Engineer: Which surface of the target, a nonstructural protein, does this nanobody cover?

Analyst: Mainly a strand near the C-terminus, with hydrophobic side chains flanked by acidic ones. The nanobody's CDR3 runs along it and reaches a neighbouring helix, while CDR2 lies alongside. Every structure and binding change here is a computational prediction, not an observation.

Engineer: The target sequence is: MIYFIYAIYDRISGTYTEPHLEYNDGCAQRWFESILNGSKFRHSDFDLIQLGEYNVNTGALVPLKQKEVIMVGADNG

The starting binder is: QVQLVESGGGSVQAGGSLRLSCAASGRTDSIYVMAWFRQAPGKERENVAVIRWKEDIPYYAESVKGRFTISRDNAKNTVYLQMNSLKPEDTAVYYCAALKSRFGRFFRPEAYDYWGQGTQVTVSS

Computed backbone of the complex, before any changes:
Amino acid sequence: MIYFIYAIYDRISGTYTEPHLEYNDGCAQRWFESILNGSKFRHSDFDLIQLGEYNVNTGALVPLKQKEVIMVGADNG
Amino acid sequence: QVQLVESGGGSVQAGGSLRLSCAASGRTDSIYVMAWFRQAPGKERENVAVIRWKEDIPYYAESVKGRFTISRDNAKNTVYLQMNSLKPEDTAVYYCAALKSRFGRFFRPEAYDYWGQGTQVTVSS
Repeated sequence: MIYFIYAIYDRISGTYTEPHLEYNDGCAQRWFESILNGSKFRHSDFDLIQLGEYNVNTGALVPLKQKEVIMVGADNG
Repeated sequence: QVQLVESGGGSVQAGGSLRLSCAASGRTDSIYVMAWFRQAPGKERENVAVIRWKEDIPYYAESVKGRFTISRDNAKNTVYLQMNSLKPEDTAVYYCAALKSRFGRFFRPEAYDYWGQGTQVTVSS
């Protein structure tokens, strides 16, 4: 079974959150929105990024050759 | 409902520069993201740069970082790609694309709703 490894990039601090495993982009989207909705920061400062994959059966950790932007935060909709 | 028209392509020697333009028309208020892609003969279409339209925030493919700059002019509904230090490997048809959603894999062509016809860039050694 493969999980995808996600993180939220904060453009203001220039840092990523701790990595977060989700089954797919839809689950990651829900997580991203949940984090943003609980924050007092501007949503447009944040990007949802996929970093790689994790195989729960083998323990294999595989980074993407290039990080992928999955979703961006928006302030007005 | 959105039309994209690229211009500014041409031939240039290695080390040269070109500036591409992409004029958007129609229902442009629905656009969240615009991007440049390119396709060399026999190759898959690949992302070059992405811009978050409203926030003016750019993203670049690693192969062009430091050489290419994506920018926008909201008054003219136009996106630019300034290409510096051009290499023969940059030879391709360059396409402008637009996405109406902030959800999608921005570096993948399959995410994009609208496409231009493309403009040829040729870089000779």

Numbering is sequential along each chain, not by an antibody scheme. How would you classify a variant with R105V and F107Y?

Analyst: Strongly affinity-reducing, by prediction. In CDR3, Arg105 forms salt bridges with the target's Asp25 and Glu68, hydrogen-bonds to Gln50 and rests on Ile70. Phe107 lies against the target's Glu68 and Val69. The variant has no reliable pose. Valine cannot make those polar contacts, a plausible cause, though the substitutions are not separated.

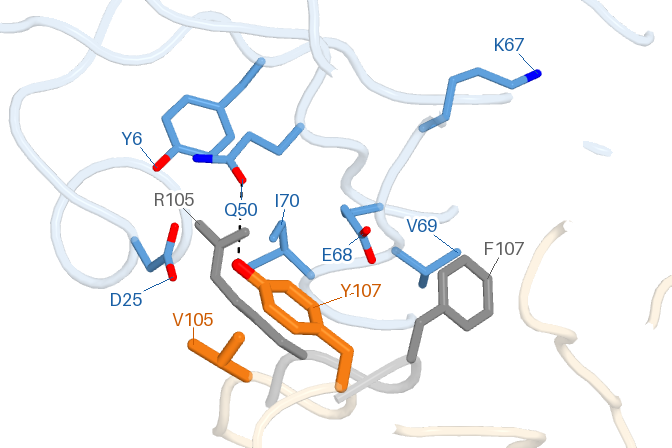
R105V and F107Y near the target's Asp25, Glu68 and Val69, with old side chains gray, new ones orange and target residues blue. Throughout, dashed lines are the polar contacts of just the one model drawn; the discussion ignores those that don't recur across predictions.

Engineer: Imagine F103S with R105S. How would affinity compare?

Analyst: It is predicted to be far lower, with no dependable pose. Phe103, also in CDR3, covers the target's Asp25, Gln29 and Met71. The serines remove both that ring and the neighbouring charge, and either loss could matter.

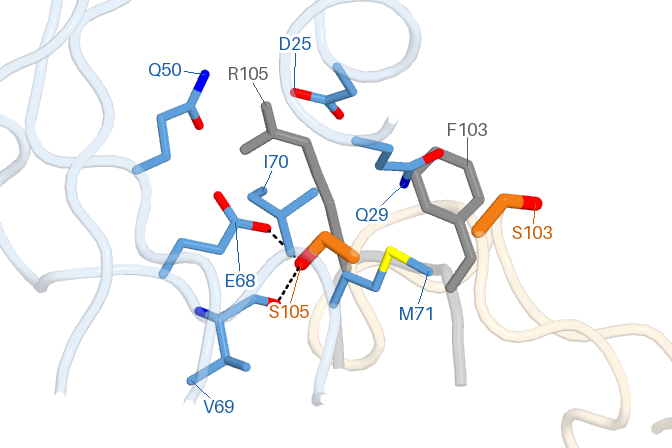
F103S and R105S near the target's Asp25, Gln29 and Met71.

Engineer: Rank Y32K, I57L and R105N together against the starting design.

Analyst: The starting design is predicted to bind far more strongly. Tyr32 in CDR1 has no steady contact, and Ile57 in CDR2 touches the target's Arg11. The new placement is uncertain, but asparagine is short and uncharged, so suspicion again falls on binder position 105.

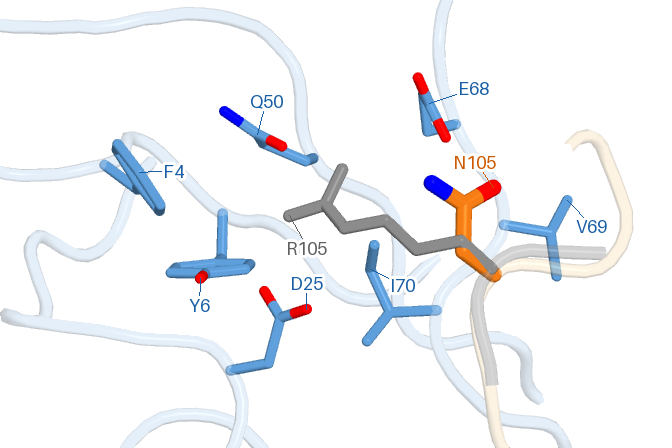
R105N overlaid on the earlier design's pose, near the target's Asp25, Gln50 and Glu68.

Engineer: How would you classify K54I, I57V and F103S?

Analyst: Neutral in the prediction. CDR2 position 54 stays off the target, and Val57 still touches its Arg11. Ser103 keeps the target's Met71 but loses Asp25 and Gln29. The ring seems dispensable, which points to R105S in the earlier pair.

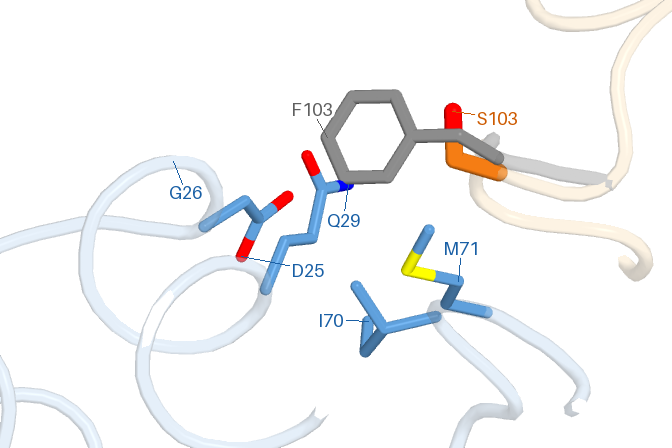
F103S near the target's Asp25, Gln29 and Met71.

Engineer: What if the binder carries I57E, Y59V and R102V?

Analyst: Expect far lower affinity. Tyr59 in CDR2 hydrogen-bonds to the target's Asp47 and lies against Val69. Arg102 in CDR3 pairs with the target's Glu33, contacts Met71, Val72 and Ala74, and bonds to its backbone. Valines cannot supply those side-chain bonds. Glu57 might suit the target's Arg11, but no credible pose emerges to show it.

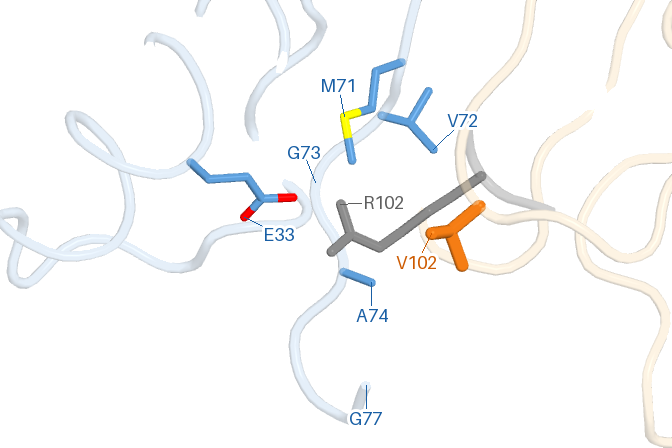
R102V overlaid on the earlier design's pose, near the target's Glu33, Met71 and Val72.

Engineer: Where does a variant with Y32F, Y59T and G104S rank?

Analyst: Far below the starting design in predicted binding, and without a settled pose. Gly104 in CDR3 makes a backbone hydrogen bond with the target's Ile70, and a side chain might crowd that pairing. Thr59 is also probably too short to reach the target's Asp47.

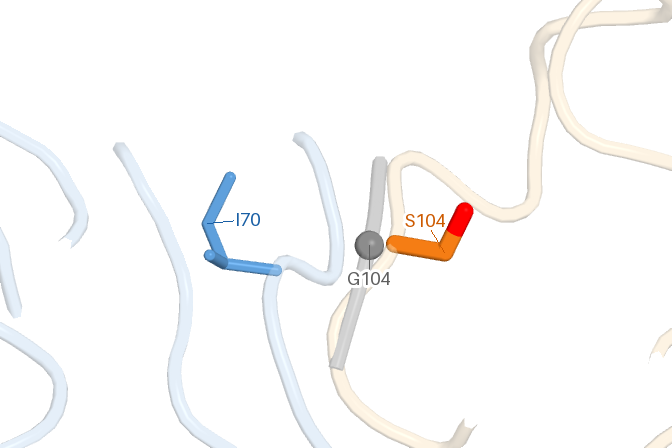
G104S beside the target's Ile70.

Engineer: And G104S with R105N?

Analyst: Strongly affinity-reducing in the model, which cannot place it reliably. The pair may disturb both the backbone bond to the target's Ile70 and the salt bridges beside it. Glycine's own importance remains unresolved.

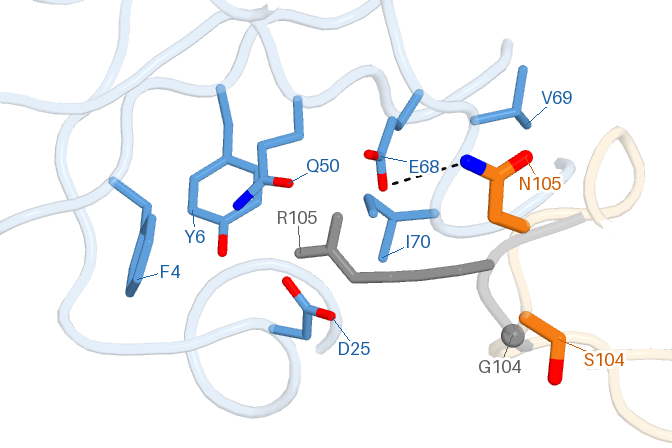
G104S and R105N near the target's Asp25, Glu68 and Ile70.

Engineer: Imagine only F107Y differs.

Analyst: Predicted affinity is roughly unchanged. Tyrosine lies against the target's Glu68 and Val69 as phenylalanine does, and its hydroxyl adds no bond. That makes R105V the likely problem in the first variant.

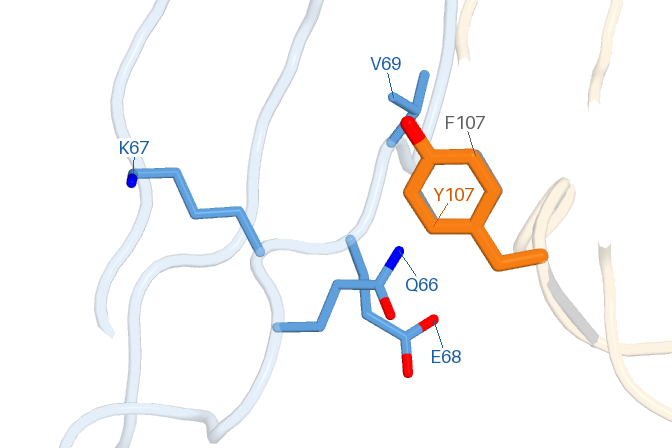
F107Y near the target's Glu68 and Val69.

Engineer: Which binds more strongly, K54T or the starting design?

Analyst: They look equivalent in the prediction. Neither lysine nor threonine holds a steady contact, consistent with this position also tolerating isoleucine.

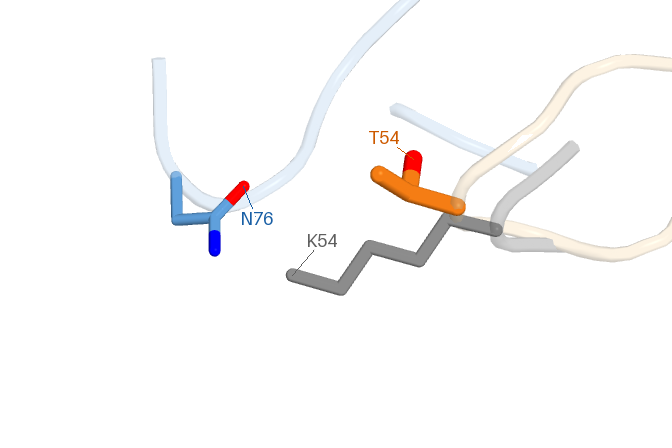
K54T near the target's Asn76.

Engineer: How would you classify Y59H?

Analyst: Affinity-reducing, by prediction, and the pose becomes uncertain. Histidine is aromatic and can hydrogen-bond, but it is shorter than tyrosine. It probably cannot reach the target's Asp47 while covering Val69, and the same would hold for valine and threonine.

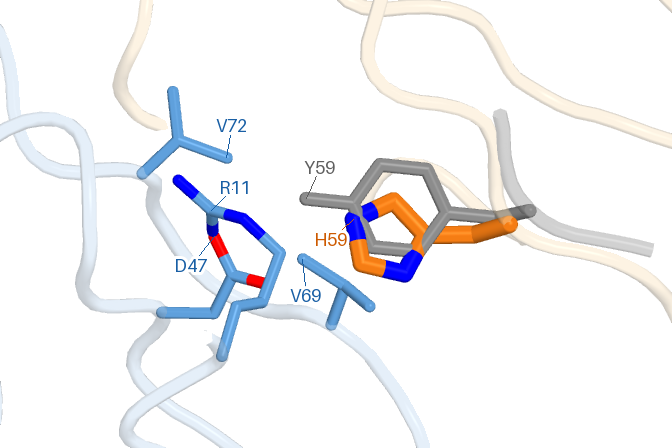
Y59H near the target's Arg11, Asp47 and Val69.

Engineer: Suppose we combine I57E, R102L and R105H.

Analyst: Computed affinity is far lower, with no trustworthy pose. Leucine is uncharged and histidine mostly so, which probably forfeits the salt bridges to the target's Glu33, Asp25 and Glu68. The effect of Glu57 cannot be separated out.

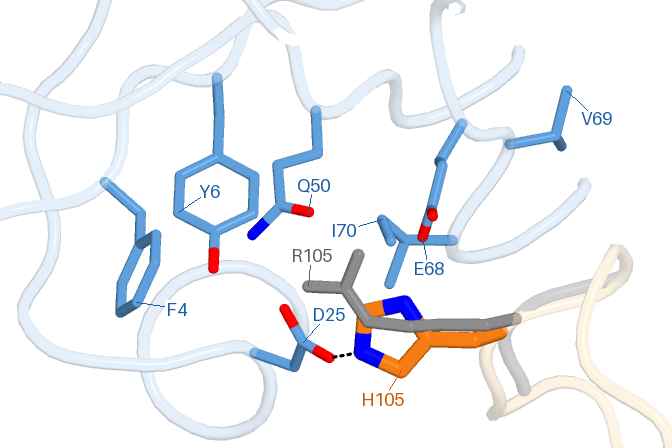
R105H near the target's Asp25, Gln50 and Glu68.

Engineer: Rank R105L, F106I and R108N together against the starting design.

Analyst: The starting design is far stronger in the model. In CDR3, Phe106 pairs its backbone with the target's Val69 and contacts Val69 and Val72, while Arg108 forms a salt bridge with Glu68. The variant has no clear pose, perhaps because that glutamate loses its positive partners.

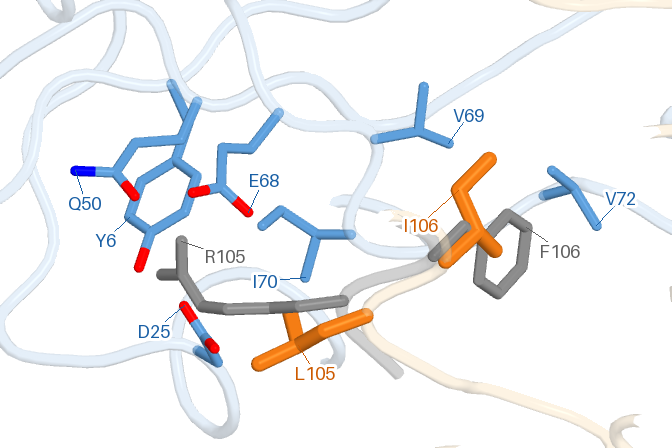
R105L and F106I overlaid on the earlier design's pose, near the target's Glu68, Val69 and Val72.

Engineer: How would you classify F103W with F107G?

Analyst: Predicted to be neutral. Trp103 keeps the target's Gln29 and Met71 but not Asp25, and Gly107 has no steady contact. Unless the changes offset each other, both positions accept very different sizes.

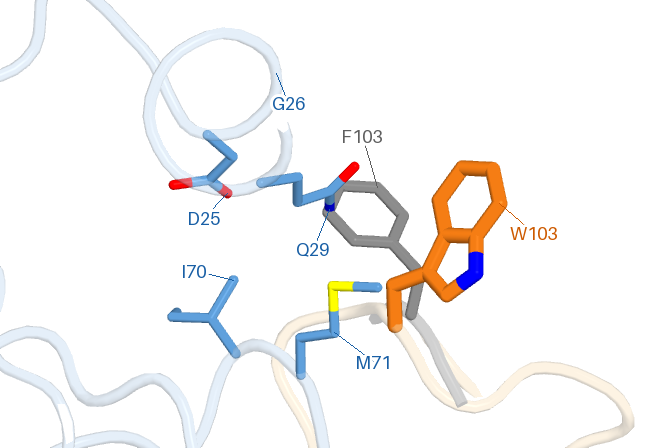
F103W near the target's Gln29 and Met71.

Engineer: Imagine E55T, L99M and F107Y together.

Analyst: Predicted affinity is higher, making this the best design so far. In CDR2, Glu55 lies against the target's Ser44, whereas Thr55 grazes Asp75, and the binder's Arg52 gains a salt bridge to that aspartate. Removing a negative charge nearby may help. Met99 in CDR3 stays off the target, like the leucine. Tyr107 adds the target's Gln66, while Arg102 loses its Met71 and Phe103 its Asp25. F107Y alone is neutral, so E55T or L99M probably contributes.

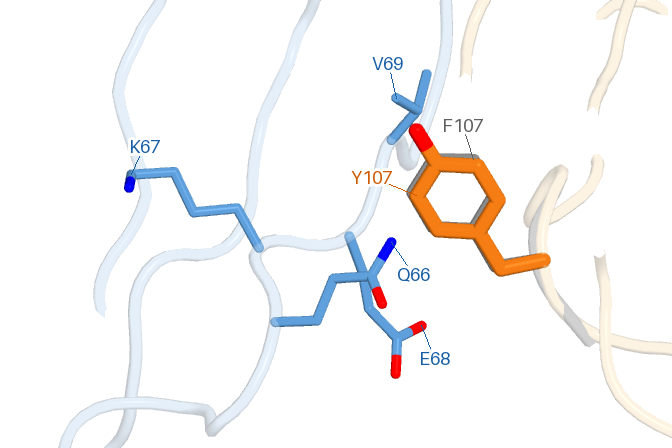
F107Y near the target's Gln66, Glu68 and Val69.

Engineer: Keeping those substitutions, how does R105K rank?

Analyst: The variant is predicted to bind more strongly and becomes the best design so far. Lysine keeps the salt bridge to the target's Asp25 and the bond to Gln50, but leaves Ile70 and merely rests against Glu68. Phe103 picks up the target's Asp25 and Ile70, and Arg102 regains its Met71, while the binder's Arg52 and Arg108 lose salt bridges. Unlike the other replacements, lysine stays long and positive, and its slimmer tip may let the loop settle better.

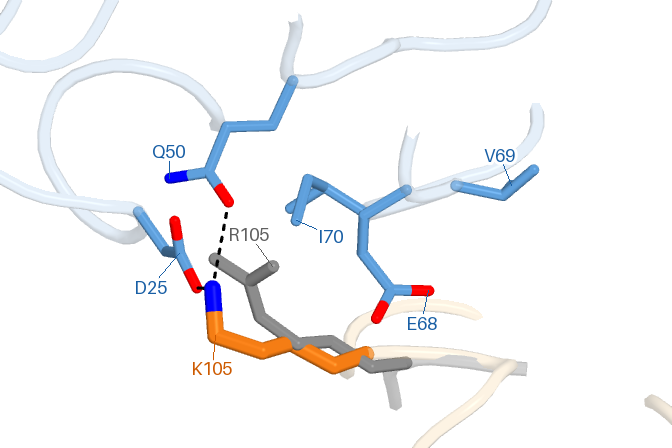
R105K near the target's Asp25, Gln50 and Glu68.

Engineer: With Lys105 carried forward, classify V33L plus F106M.

Analyst: Affinity-enhancing in the prediction, so it is the best design so far. Met106 keeps the backbone pairing and side-chain contact with the target's Val69, but loses Val72 and a bond to Glu68's backbone. Position 33 in CDR1 remains off the target, yet neighbouring Tyr32 now lies on the target's Val72 and Asp75 and bonds to the latter's backbone. That may outweigh the binder's Tyr59, Lys105 and Tyr107 losing the target's Val69, Gln50 and Gln66, respectively. Neither substitution can be credited alone.

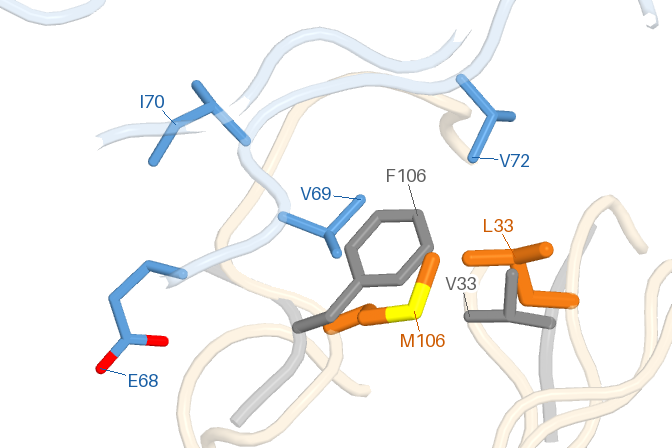
V33L and F106M, with the target's Val69, Ile70 and Val72.

Engineer: Imagine adding T55E, R108A and A111S to that design.

Analyst: Expected affinity is far lower. Arg108 bridges to the target's Glu68 again in the best design so far, whereas alanine only brushes it. Glu55 shifts from the target's Asp75 to Ser44, and the binder's Tyr32 loses its contacts. CDR3 position 111 stays off the target. New bonds from Met106 and Tyr107 to the target's Glu68 backbone apparently do not compensate.

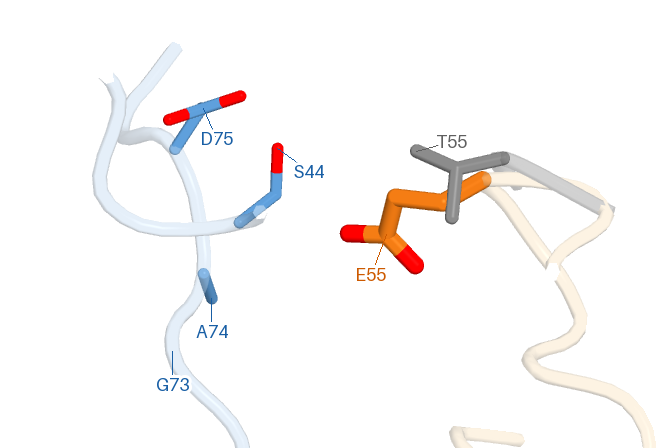
T55E near the target's Ser44 and Asp75.

Engineer: Rank just R108A and A111S against the best design so far.

Analyst: The best design so far is predicted to be far stronger, so the drop does not require Glu55. No reliable pose emerges. Losing the salt bridge to the target's Glu68 is the likelier cause, though Ser111 could alter the loop.

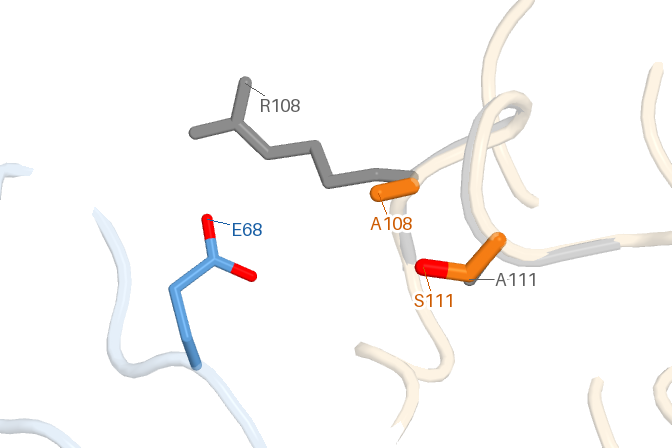
R108A and A111S overlaid on the earlier design's pose, with the target's Glu68.

Engineer: How would you classify K100R, R108A and A111S?

Analyst: Strongly affinity-reducing in the model, again without a settled pose. Lys100 in CDR3 has no steady target contact, and arginine there apparently cannot stand in for Arg108.

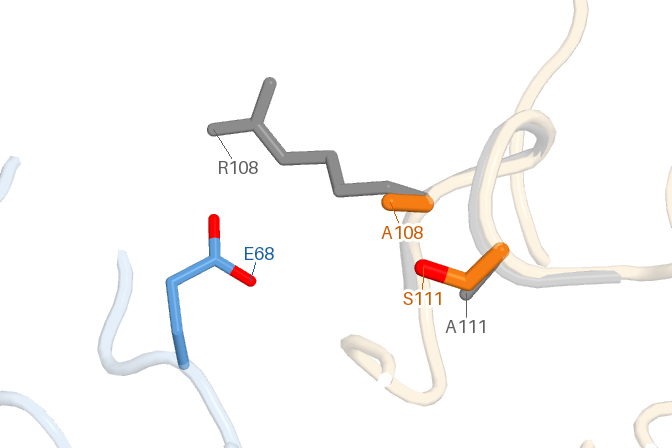
R108A and A111S overlaid on the earlier design's pose, near the target's Glu68.

Engineer: Which design comes out best overall?

Analyst: The one carrying V33L, E55T, L99M, R105K, F106M and F107Y. It is predicted to bind far better than the start, with moderate confidence in its interface.

Its sequence is: QVQLVESGGGSVQAGGSLRLSCAASGRTDSIYLMAWFRQAPGKERENVAVIRWKTDIPYYAESVKGRFTISRDNAKNTVYLQMNSLKPEDTAVYYCAAMKSRFGKMYRPEAYDYWGQGTQVTVSS

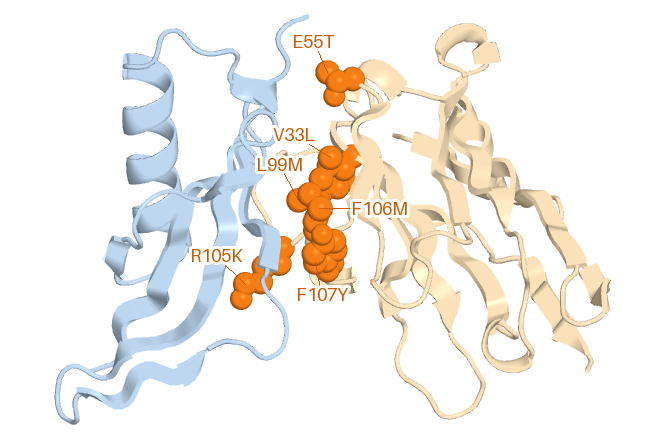
The final complex, with the target pale blue, the binder pale orange and side chains that differ from the start as orange spheres.

Engineer: So what does this target want from a binder?

Analyst: The predictions favor a CDR3 whose backbone at Arg102, Gly104 and Met106 pairs with the target's Val72, Ile70 and Val69. Around that, they favor long, positive side chains: Arg102 toward the target's Glu33, Arg108 toward Glu68, and lysine over arginine at 105. Lys105 only rests on the target's Glu68 and Ile70 in the final model, so its particular salt bridges are uncertain.

Outside CDR3, they favor Tyr59 reaching the target's Asp47, and Arg52, Tyr32 and an uncharged Thr55 around its Asp75. Binder positions 54, 103 and 107 look tolerant. They disfavor shortening Tyr59 and, on evidence from combined substitutions, replacing Gly104 or removing the charge at 102, 105 or 108.